# Exploring a minibinder interface with virulence-associated protein A

The target is bacterial virulence-associated protein A, or possibly one domain of it.

Target sequence: MPMKNPPHPGDLIKTEVVEALGLNVSKAAEILKVRRATLSDLLNGKAALTPDMALRIEKAFGPDMDHLLRMQLAYDVARTRKHARDISVKRYIPA

The starting binder is a helical miniprotein of 94 residues: SVEEVVERVLRELGLDGIDDVFVLFAIAQFFRRNRIVFRLMGEDPEAAREAQERLAARARRLRKMLAEQGVSPEEADRLRQALRDAALEEYRAQ

Predicted starting complex, target first:
Amino acid sequence: MPMKNPPHPGDLIKTEVVEALGLNVSKAAEILKVRRATLSDLLNGKAALTPDMALRIEKAFGPDMDHLLRMQLAYDVARTRKHARDISVKRYIPA
Amino acid sequence: SVEEVVERVLRELGLDGIDDVFVLFAIAQFFRRNRIVFRLMGEDPEAAREAQERLAARARRLRKMLAEQGVSPEEADRLRQALRDAALEEYRAQ
């Protein structure tokens, strides 16, 4: 049963991966070979999880890239459906 | 694999109806952290204690996520213990 209001995937990565390993953001960014600001934006929900970052996390820390990206997809779907009535697009009816 | 262990444990406890990708991720990470705690116990007991404290600090969030899926506190406690037991069993088999 999917969550009604899923967290941003970065929030779970922050708590369940980075903090759980006793790492701060600077050390985790060093390990992932990304800029601290790039990782910080993800962990604070300011940026989406990209496939490149998901692969880096899998390689360094173990969580499966596919699982990580399914969380991002679920978050995006839930967020988009919340503002669905703001998107005025009609069903195409083929001839 | 981690996913296979988690699936087995959930099935054994009658919790295999849990299919939310975020909840399953949190469960999988809880299992992975138990693996780390047991490994450290044999190598660096102070590091093991610190890792255990970090794991315990996250248990409340896992319980809250499970509650949103209709899992009782008693069932959540059973799940956490079963994941810990599975990690210990894996460690002992090495």

The site on the target combines an N-terminal loop (Met1, Met3, Pro6, Pro7), a largely hydrophobic patch (Leu12, Val17, Pro63, His67, Leu68, Met71) and a polar rim from Thr15 to Gly22 that includes acidic Glu16 and Glu19. The binder faces it mainly with helices 2 and 3.

All structures and binding outcomes here come from computational prediction, not from experiment. Each variant is made from, and compared with, the best design so far, called the parent.

## 1. Gln29→Arg

Replacing Gln29 with arginine in binder helix 2 sharply decreases predicted affinity. Both side chains lie against target Glu16 and Pro63, and arginine adds a hydrogen bond to the Glu16 backbone. However, binder Arg33 and Arg58 lose their bonds to the target backbone, suggesting that another long cation disrupts an already arginine-rich face.

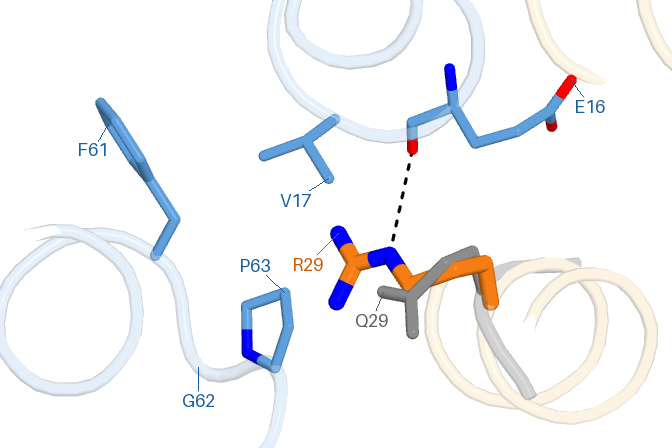
Gln29→Arg, with the old side chain in gray, the new one in orange and target residues, including Glu16 and Pro63, in blue. The close-ups each come from a single predicted structure, whose polar contacts are dashed; the discussion ignores those that don't recur across predictions.

## 2. Phe22→Met

Phe22→Met, also in helix 2, ranks level with the parent, which is retained. Methionine preserves the ring's contacts with target Met3, Pro6, Pro7, Leu12 and Met71, missing only Ala74. A flexible hydrophobic chain appears to serve as well as an aromatic one here.

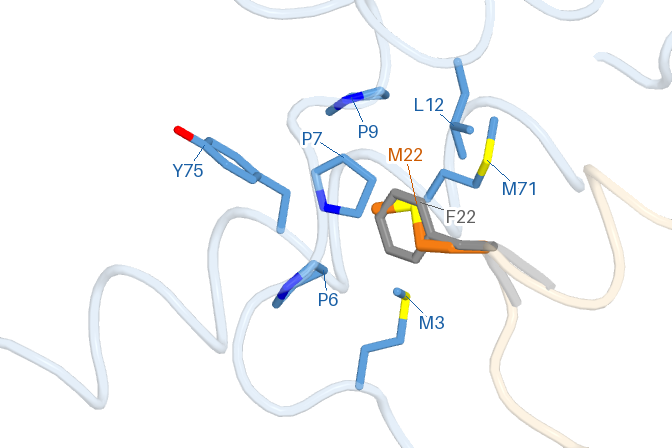
Phe22→Met among target Met3, Pro6, Pro7, Leu12 and Met71.

## 3. Arg54→Leu

In helix 3, Arg54→Leu is computed to be unfavorable. Arginine hydrogen-bonds to the backbone of target Ala20 and rests against target Leu21 and Gly22. Leucine's side chain cannot donate that bond and only grazes the rim. Binder Arg58 also loses its salt bridge to target Glu19.

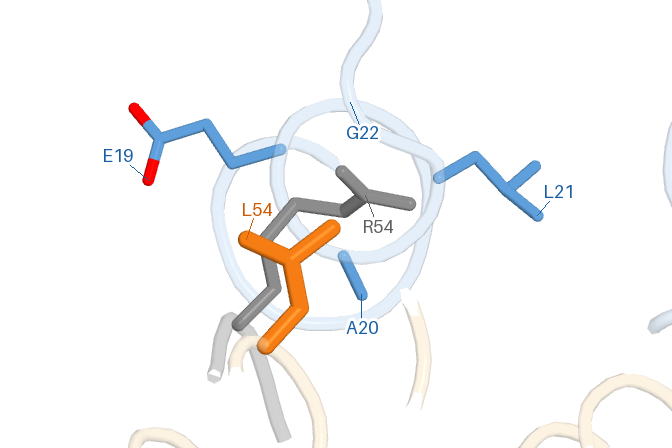
Arg54→Leu beside target Glu19, Ala20, Leu21 and Gly22.

## 4. Phe22→Trp

The Phe22→Trp variant ranks far worse. Tryptophan reaches target Tyr75 but gives up Met3 and Ala74, while binder Arg61 loses its links to target Asp11 and Thr15. The larger ring may fit only by shifting the binder, at a cost to helix 3.

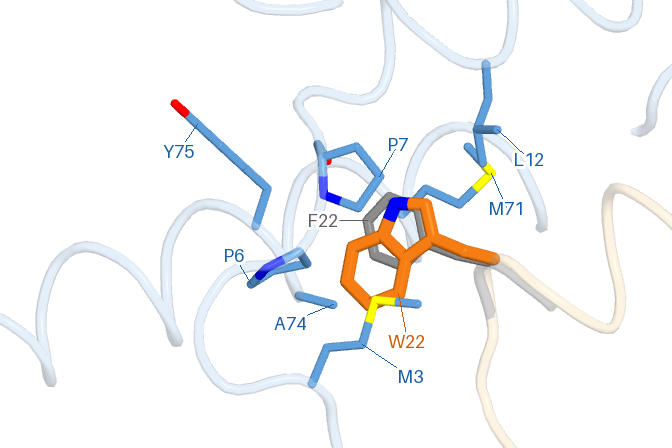
Phe22→Trp near target Pro6, Pro7, Met71 and Tyr75.

## 5. Ala28→Ile

Predicted affinity increases with Ala28→Ile in helix 2, and this variant becomes the parent. Alanine makes no lasting target contact, whereas isoleucine brushes target His67. Binder Arg32 also moves its hydrogen bond from the backbone of target Gly62 to that of Phe61. The added bulk may fill spare room, though so light a contact hardly explains the gain.

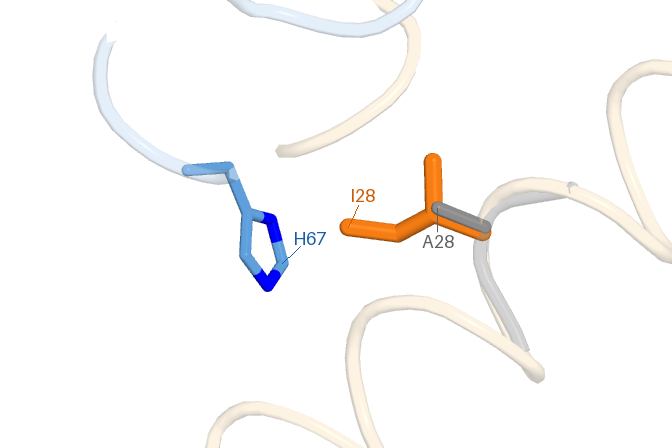
Ala28→Ile next to target His67.

## 6. Val21→Leu and Arg33→Gln

Together, Val21→Leu and Arg33→Gln in helix 2 rank better, and both are carried forward. Binder Leu21 keeps the backbone hydrogen bond to target His67 and the contact with Arg70, but loses Met71. Binder Gln33 stays against target Ala20 without arginine's bond to the Glu16 backbone. Less crowding of positive charge could help, but this pair alone cannot assign credit.

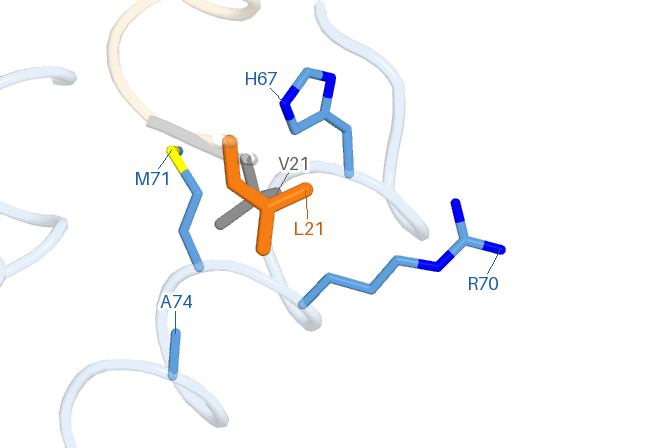
Val21→Leu with target His67, Arg70, Met71 and Ala74.

## 7. Glu53→Arg

Glu53→Arg in helix 3 leaves predicted affinity essentially unchanged and is not kept. Neither side chain steadily contacts the target, which probably explains why even a charge reversal matters so little.

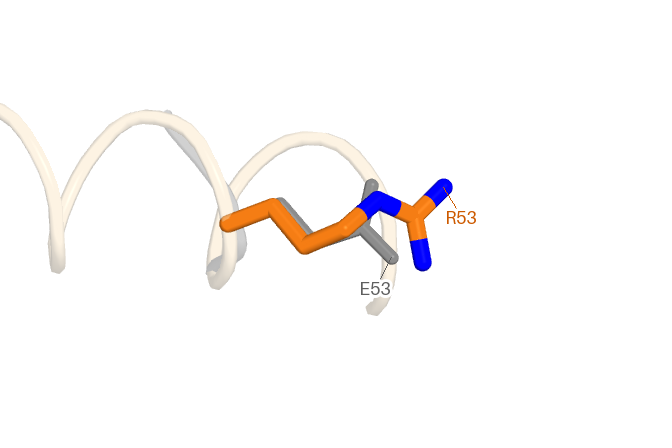
Glu53→Arg, with no target residue near enough to draw.

## 8. Arg54→Ala

With Arg54→Ala, predicted affinity decreases. Alanine loses the hydrogen bond to target Ala20 and the packing against target Leu21 and Gly22. New helix 2 contacts with target Met71 and Ala74 apparently fail to compensate for releasing the rim.

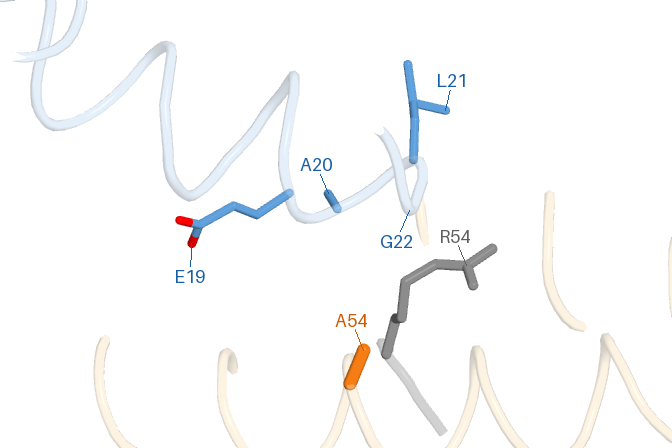
Arg54→Ala opposite target Ala20, Leu21 and Gly22.

## 9. Asp20→Leu and Arg32→Tyr

Combining Asp20→Leu, in the loop before helix 2, with Arg32→Tyr, within that helix, is computed to be strongly unfavorable. Aspartate rests on target Met3, while leucine merely skims Met1. Tyrosine stays against target Gly62 but lacks arginine's hydrogen bond to its backbone. Either replacement, or both, could be responsible.

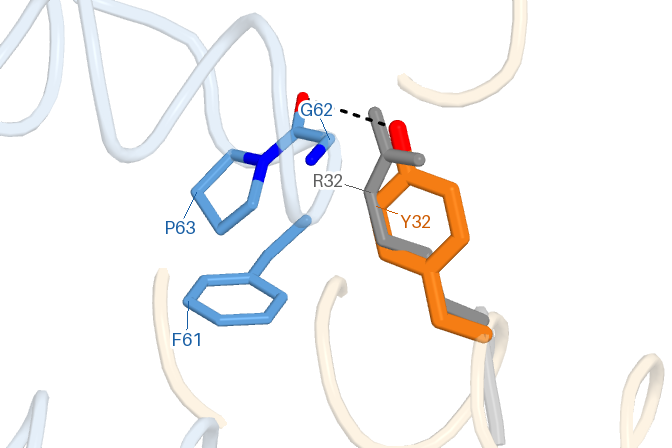
Arg32→Tyr beside target Phe61, Gly62 and Pro63.

## 10. Leu24→Thr and Gln33→Asp

The helix 2 replacements Leu24→Thr and Gln33→Asp together rank far below the parent. Binder position 24 only brushes target His67 in either form, and aspartate trades glutamine's packing against target Ala20 for faint contact with it and Glu16. Repulsion from the acidic rim is plausible, as is a less stable helix, but the two replacements are not separated.

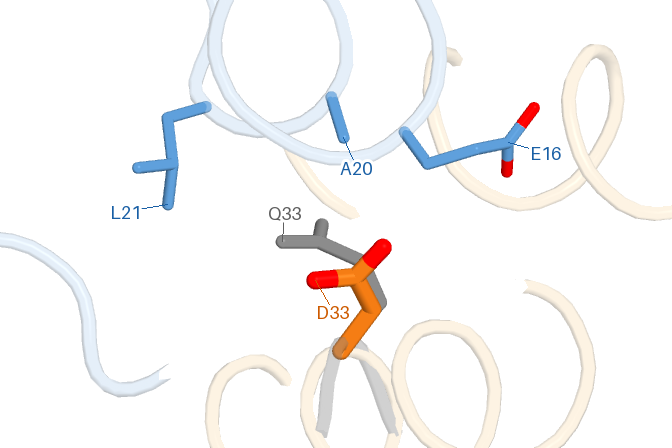
Gln33→Asp facing target Glu16, Ala20 and Leu21.

## 11. Asp20→Lys

On its own, Asp20→Lys greatly decreases predicted affinity. Lysine leaves target Met3 and scarcely reaches His67, while binder Gln29, Gln33 and Arg54 each lose some packing at the rim. Aspartate often stabilizes the start of a helix, so it may help position helix 2, an idea also consistent with variant 9.

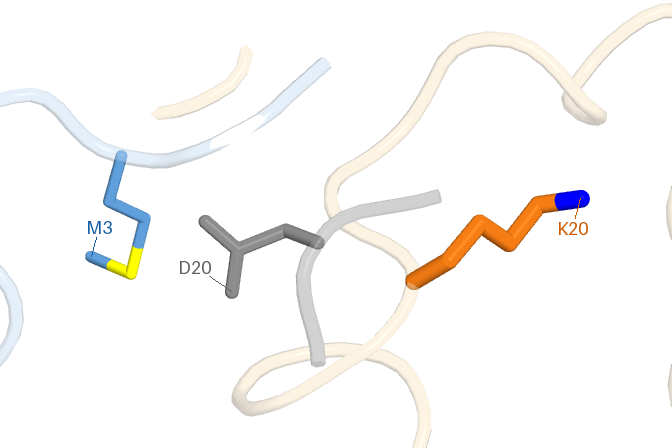
Asp20→Lys near target Met3.

## 12. Gln33→Asn

Gln33→Asn is computed to be neutral, so the parent stands. The shorter amide exchanges packing against target Ala20 for light contact with target Glu16, Ala20 and Leu21, and binder Arg61 regains a hydrogen bond to target Thr15. An uncharged amide of either length seems acceptable.

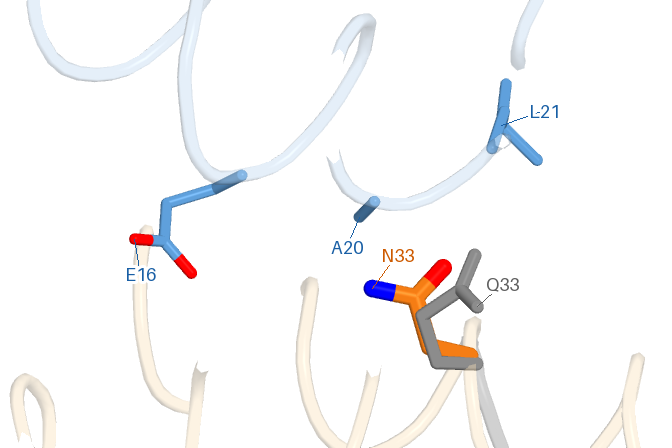
Gln33→Asn alongside target Glu16, Ala20 and Leu21.

## 13. Leu21→Val and Arg60→Glu

Pairing Leu21→Val in helix 2 with Arg60→Glu in helix 3 makes no clear difference to the ranking, and neither is kept. Valine holds the backbone bond to target His67 and recovers Met71. Binder position 60 has no steady target contact with either charge.

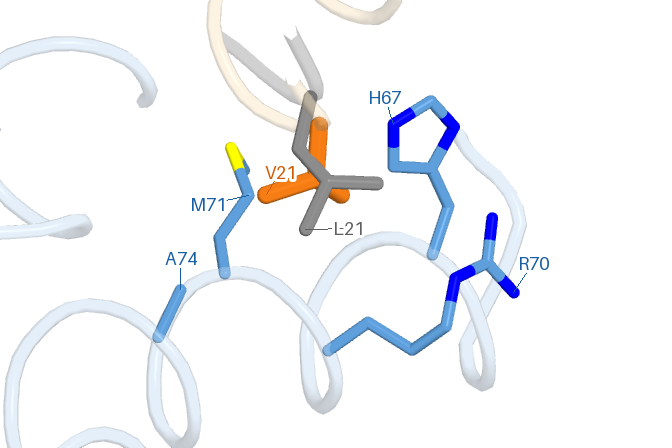
Leu21→Val against target His67, Arg70 and Met71.

## 14. Phe22→Asn

Predicted affinity holds steady with Phe22→Asn, and phenylalanine stays. Asparagine retains target Pro7 and Leu12 but loses Pro6 and Met71, the latter now touched by binder Leu21. Taken with the methionine and tryptophan variants, this suggests that position 22 tolerates smaller side chains, even a polar one, more readily than extra bulk.

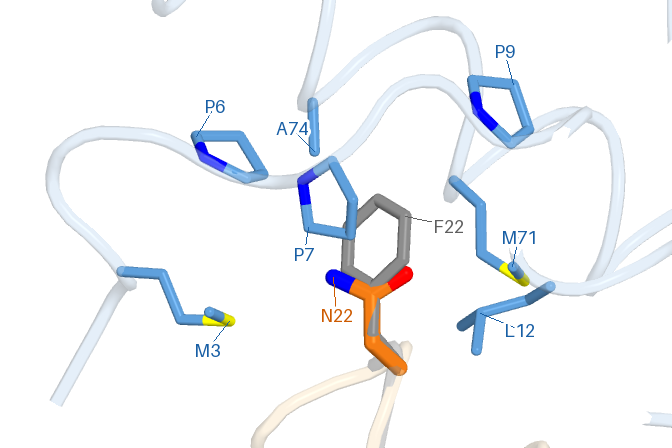
Phe22→Asn among target Pro6, Pro7, Leu12 and Met71.

## 15. Phe25→Asn

Phe25→Asn in helix 2 ranks far worse. The parent's ring sits among target Leu12, Val17, Pro63, His67, Leu68 and Met71; with asparagine, the binder can no longer be placed reliably. A small amide presumably cannot fill this hydrophobic patch. The same replacement is tolerated at position 22, which shows how much surroundings matter.

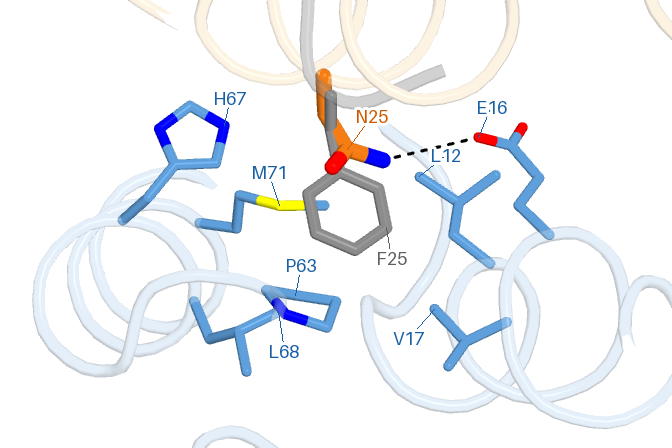
Phe25→Asn with target Leu12, Val17, Pro63, His67, Leu68 and Met71.

## 16. Arg54→Thr

The replacement Arg54→Thr is computed to be unfavorable. Threonine touches target Ala20 but makes no hydrogen bond to its backbone, and the packing against target Leu21 and Gly22 disappears. Leucine, alanine and threonine all lose that bond, suggesting that the position needs both reach and a donor group.

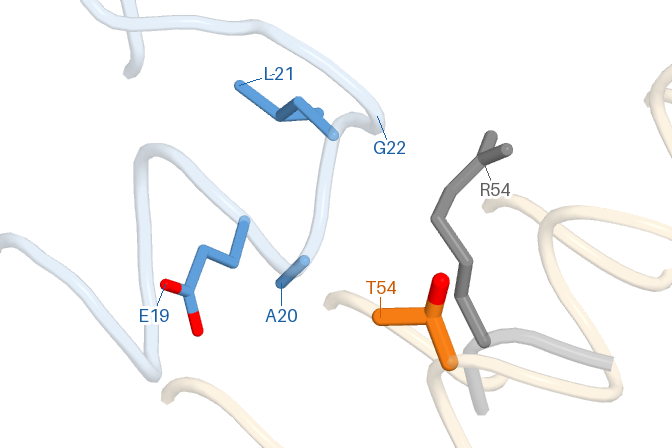
Arg54→Thr near target Ala20, Leu21 and Gly22.

## 17. Arg58→Gln

Arg58→Gln in helix 3 increases predicted affinity and gives a new parent. Arginine bonds to the backbone of target Thr15, whereas glutamine bonds to both the backbone and side chain of Glu16. Binder Arg61 takes over the Thr15 backbone, and binder Met65 settles against target Leu12. The shorter, neutral side chain may let its neighbors fit more closely.

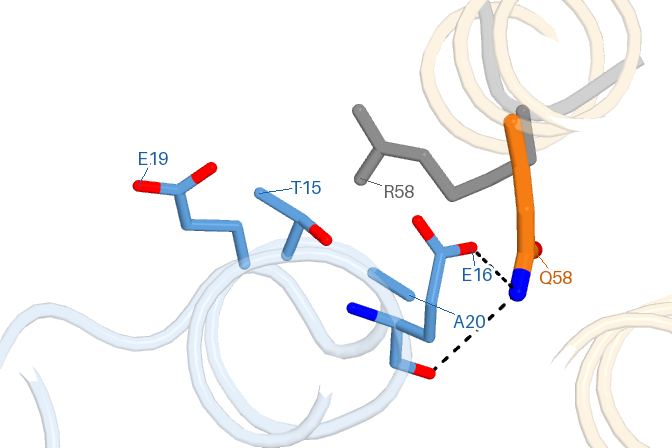
Arg58→Gln facing target Thr15, Glu16, Glu19 and Ala20.

## 18. Leu21→Val

Made alone, Leu21→Val ranks about the same, and leucine remains. Valine keeps the contacts with target His67 and Arg70 and adds Met71. Since undoing this half of variant 6 has no clear cost, Arg33→Gln is the likelier source of that gain, although the parent has since changed.

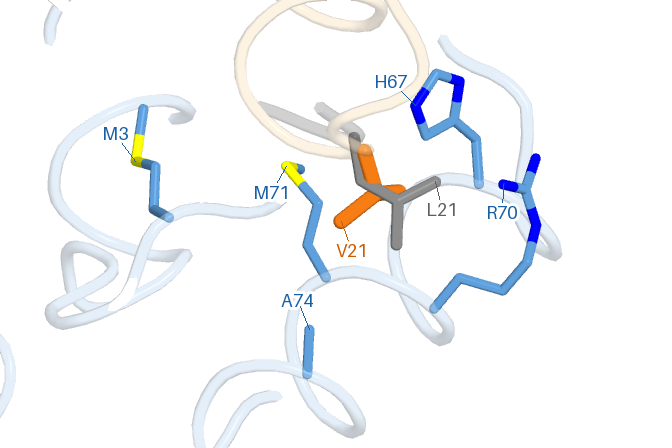
Leu21→Val beside target Met3, His67, Arg70 and Met71.

## 19. Leu21→Ala

Leu21→Ala has little effect on predicted affinity and is not adopted. Even alanine touches target Arg70 and Met71, and the bond to His67 persists. Because that bond uses the binder's backbone, it probably depends little on which of these side chains is present.

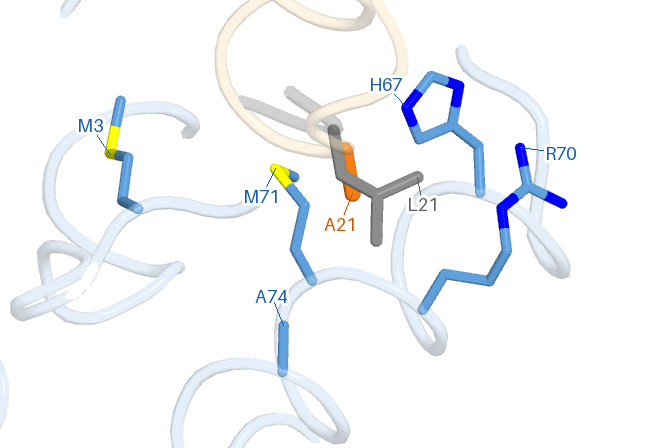
Leu21→Ala near target His67, Arg70 and Met71.

## The final design

The best design is variant 17, which carries Val21→Leu, Ala28→Ile, Arg33→Gln and Arg58→Gln. It ranks far better than the starting binder, and its interface is predicted with confidence.

Final sequence: SVEEVVERVLRELGLDGIDDLFVLFAIIQFFRQNRIVFRLMGEDPEAAREAQERLAAQARRLRKMLAEQGVSPEEADRLRQALRDAALEEYRAQ

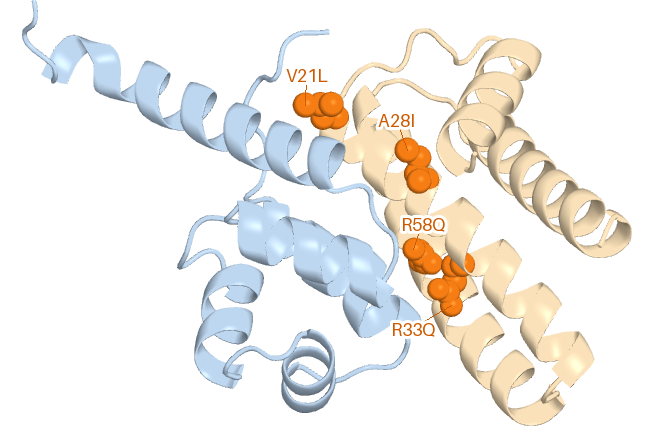
The final complex, with the target in pale blue, the binder in pale orange and side chains that differ from the start as orange spheres.

## What this target wants from a binder

The predictions favor a large hydrophobic anchor, here binder Phe25, in the patch around target Leu12, Val17 and Leu68. Nearby binder positions are more forgiving: 21 accepts alanine, valine or leucine, and 22 accepts phenylalanine, methionine or asparagine. At 28, isoleucine is preferred to alanine.

Along the rim, the predictions favor well-placed hydrogen bonds over added positive charge, despite the target's glutamates. Binder position 54 calls for a long donor, arginine, to reach the backbone of target Ala20. Glutamine suits position 58, opposite target Glu16, and a neutral amide probably suits 33. In the binder's loop, Asp20 is best retained.

The replacements computed to be harmful, and so to avoid, are a small polar residue at 25, tryptophan at 22, arginine at 29, lysine at 20 and the shorter side chains tried at 54. Leucine at 20 with tyrosine at 32, and threonine at 24 with aspartate at 33, are also strongly disfavored, though tested only as pairs.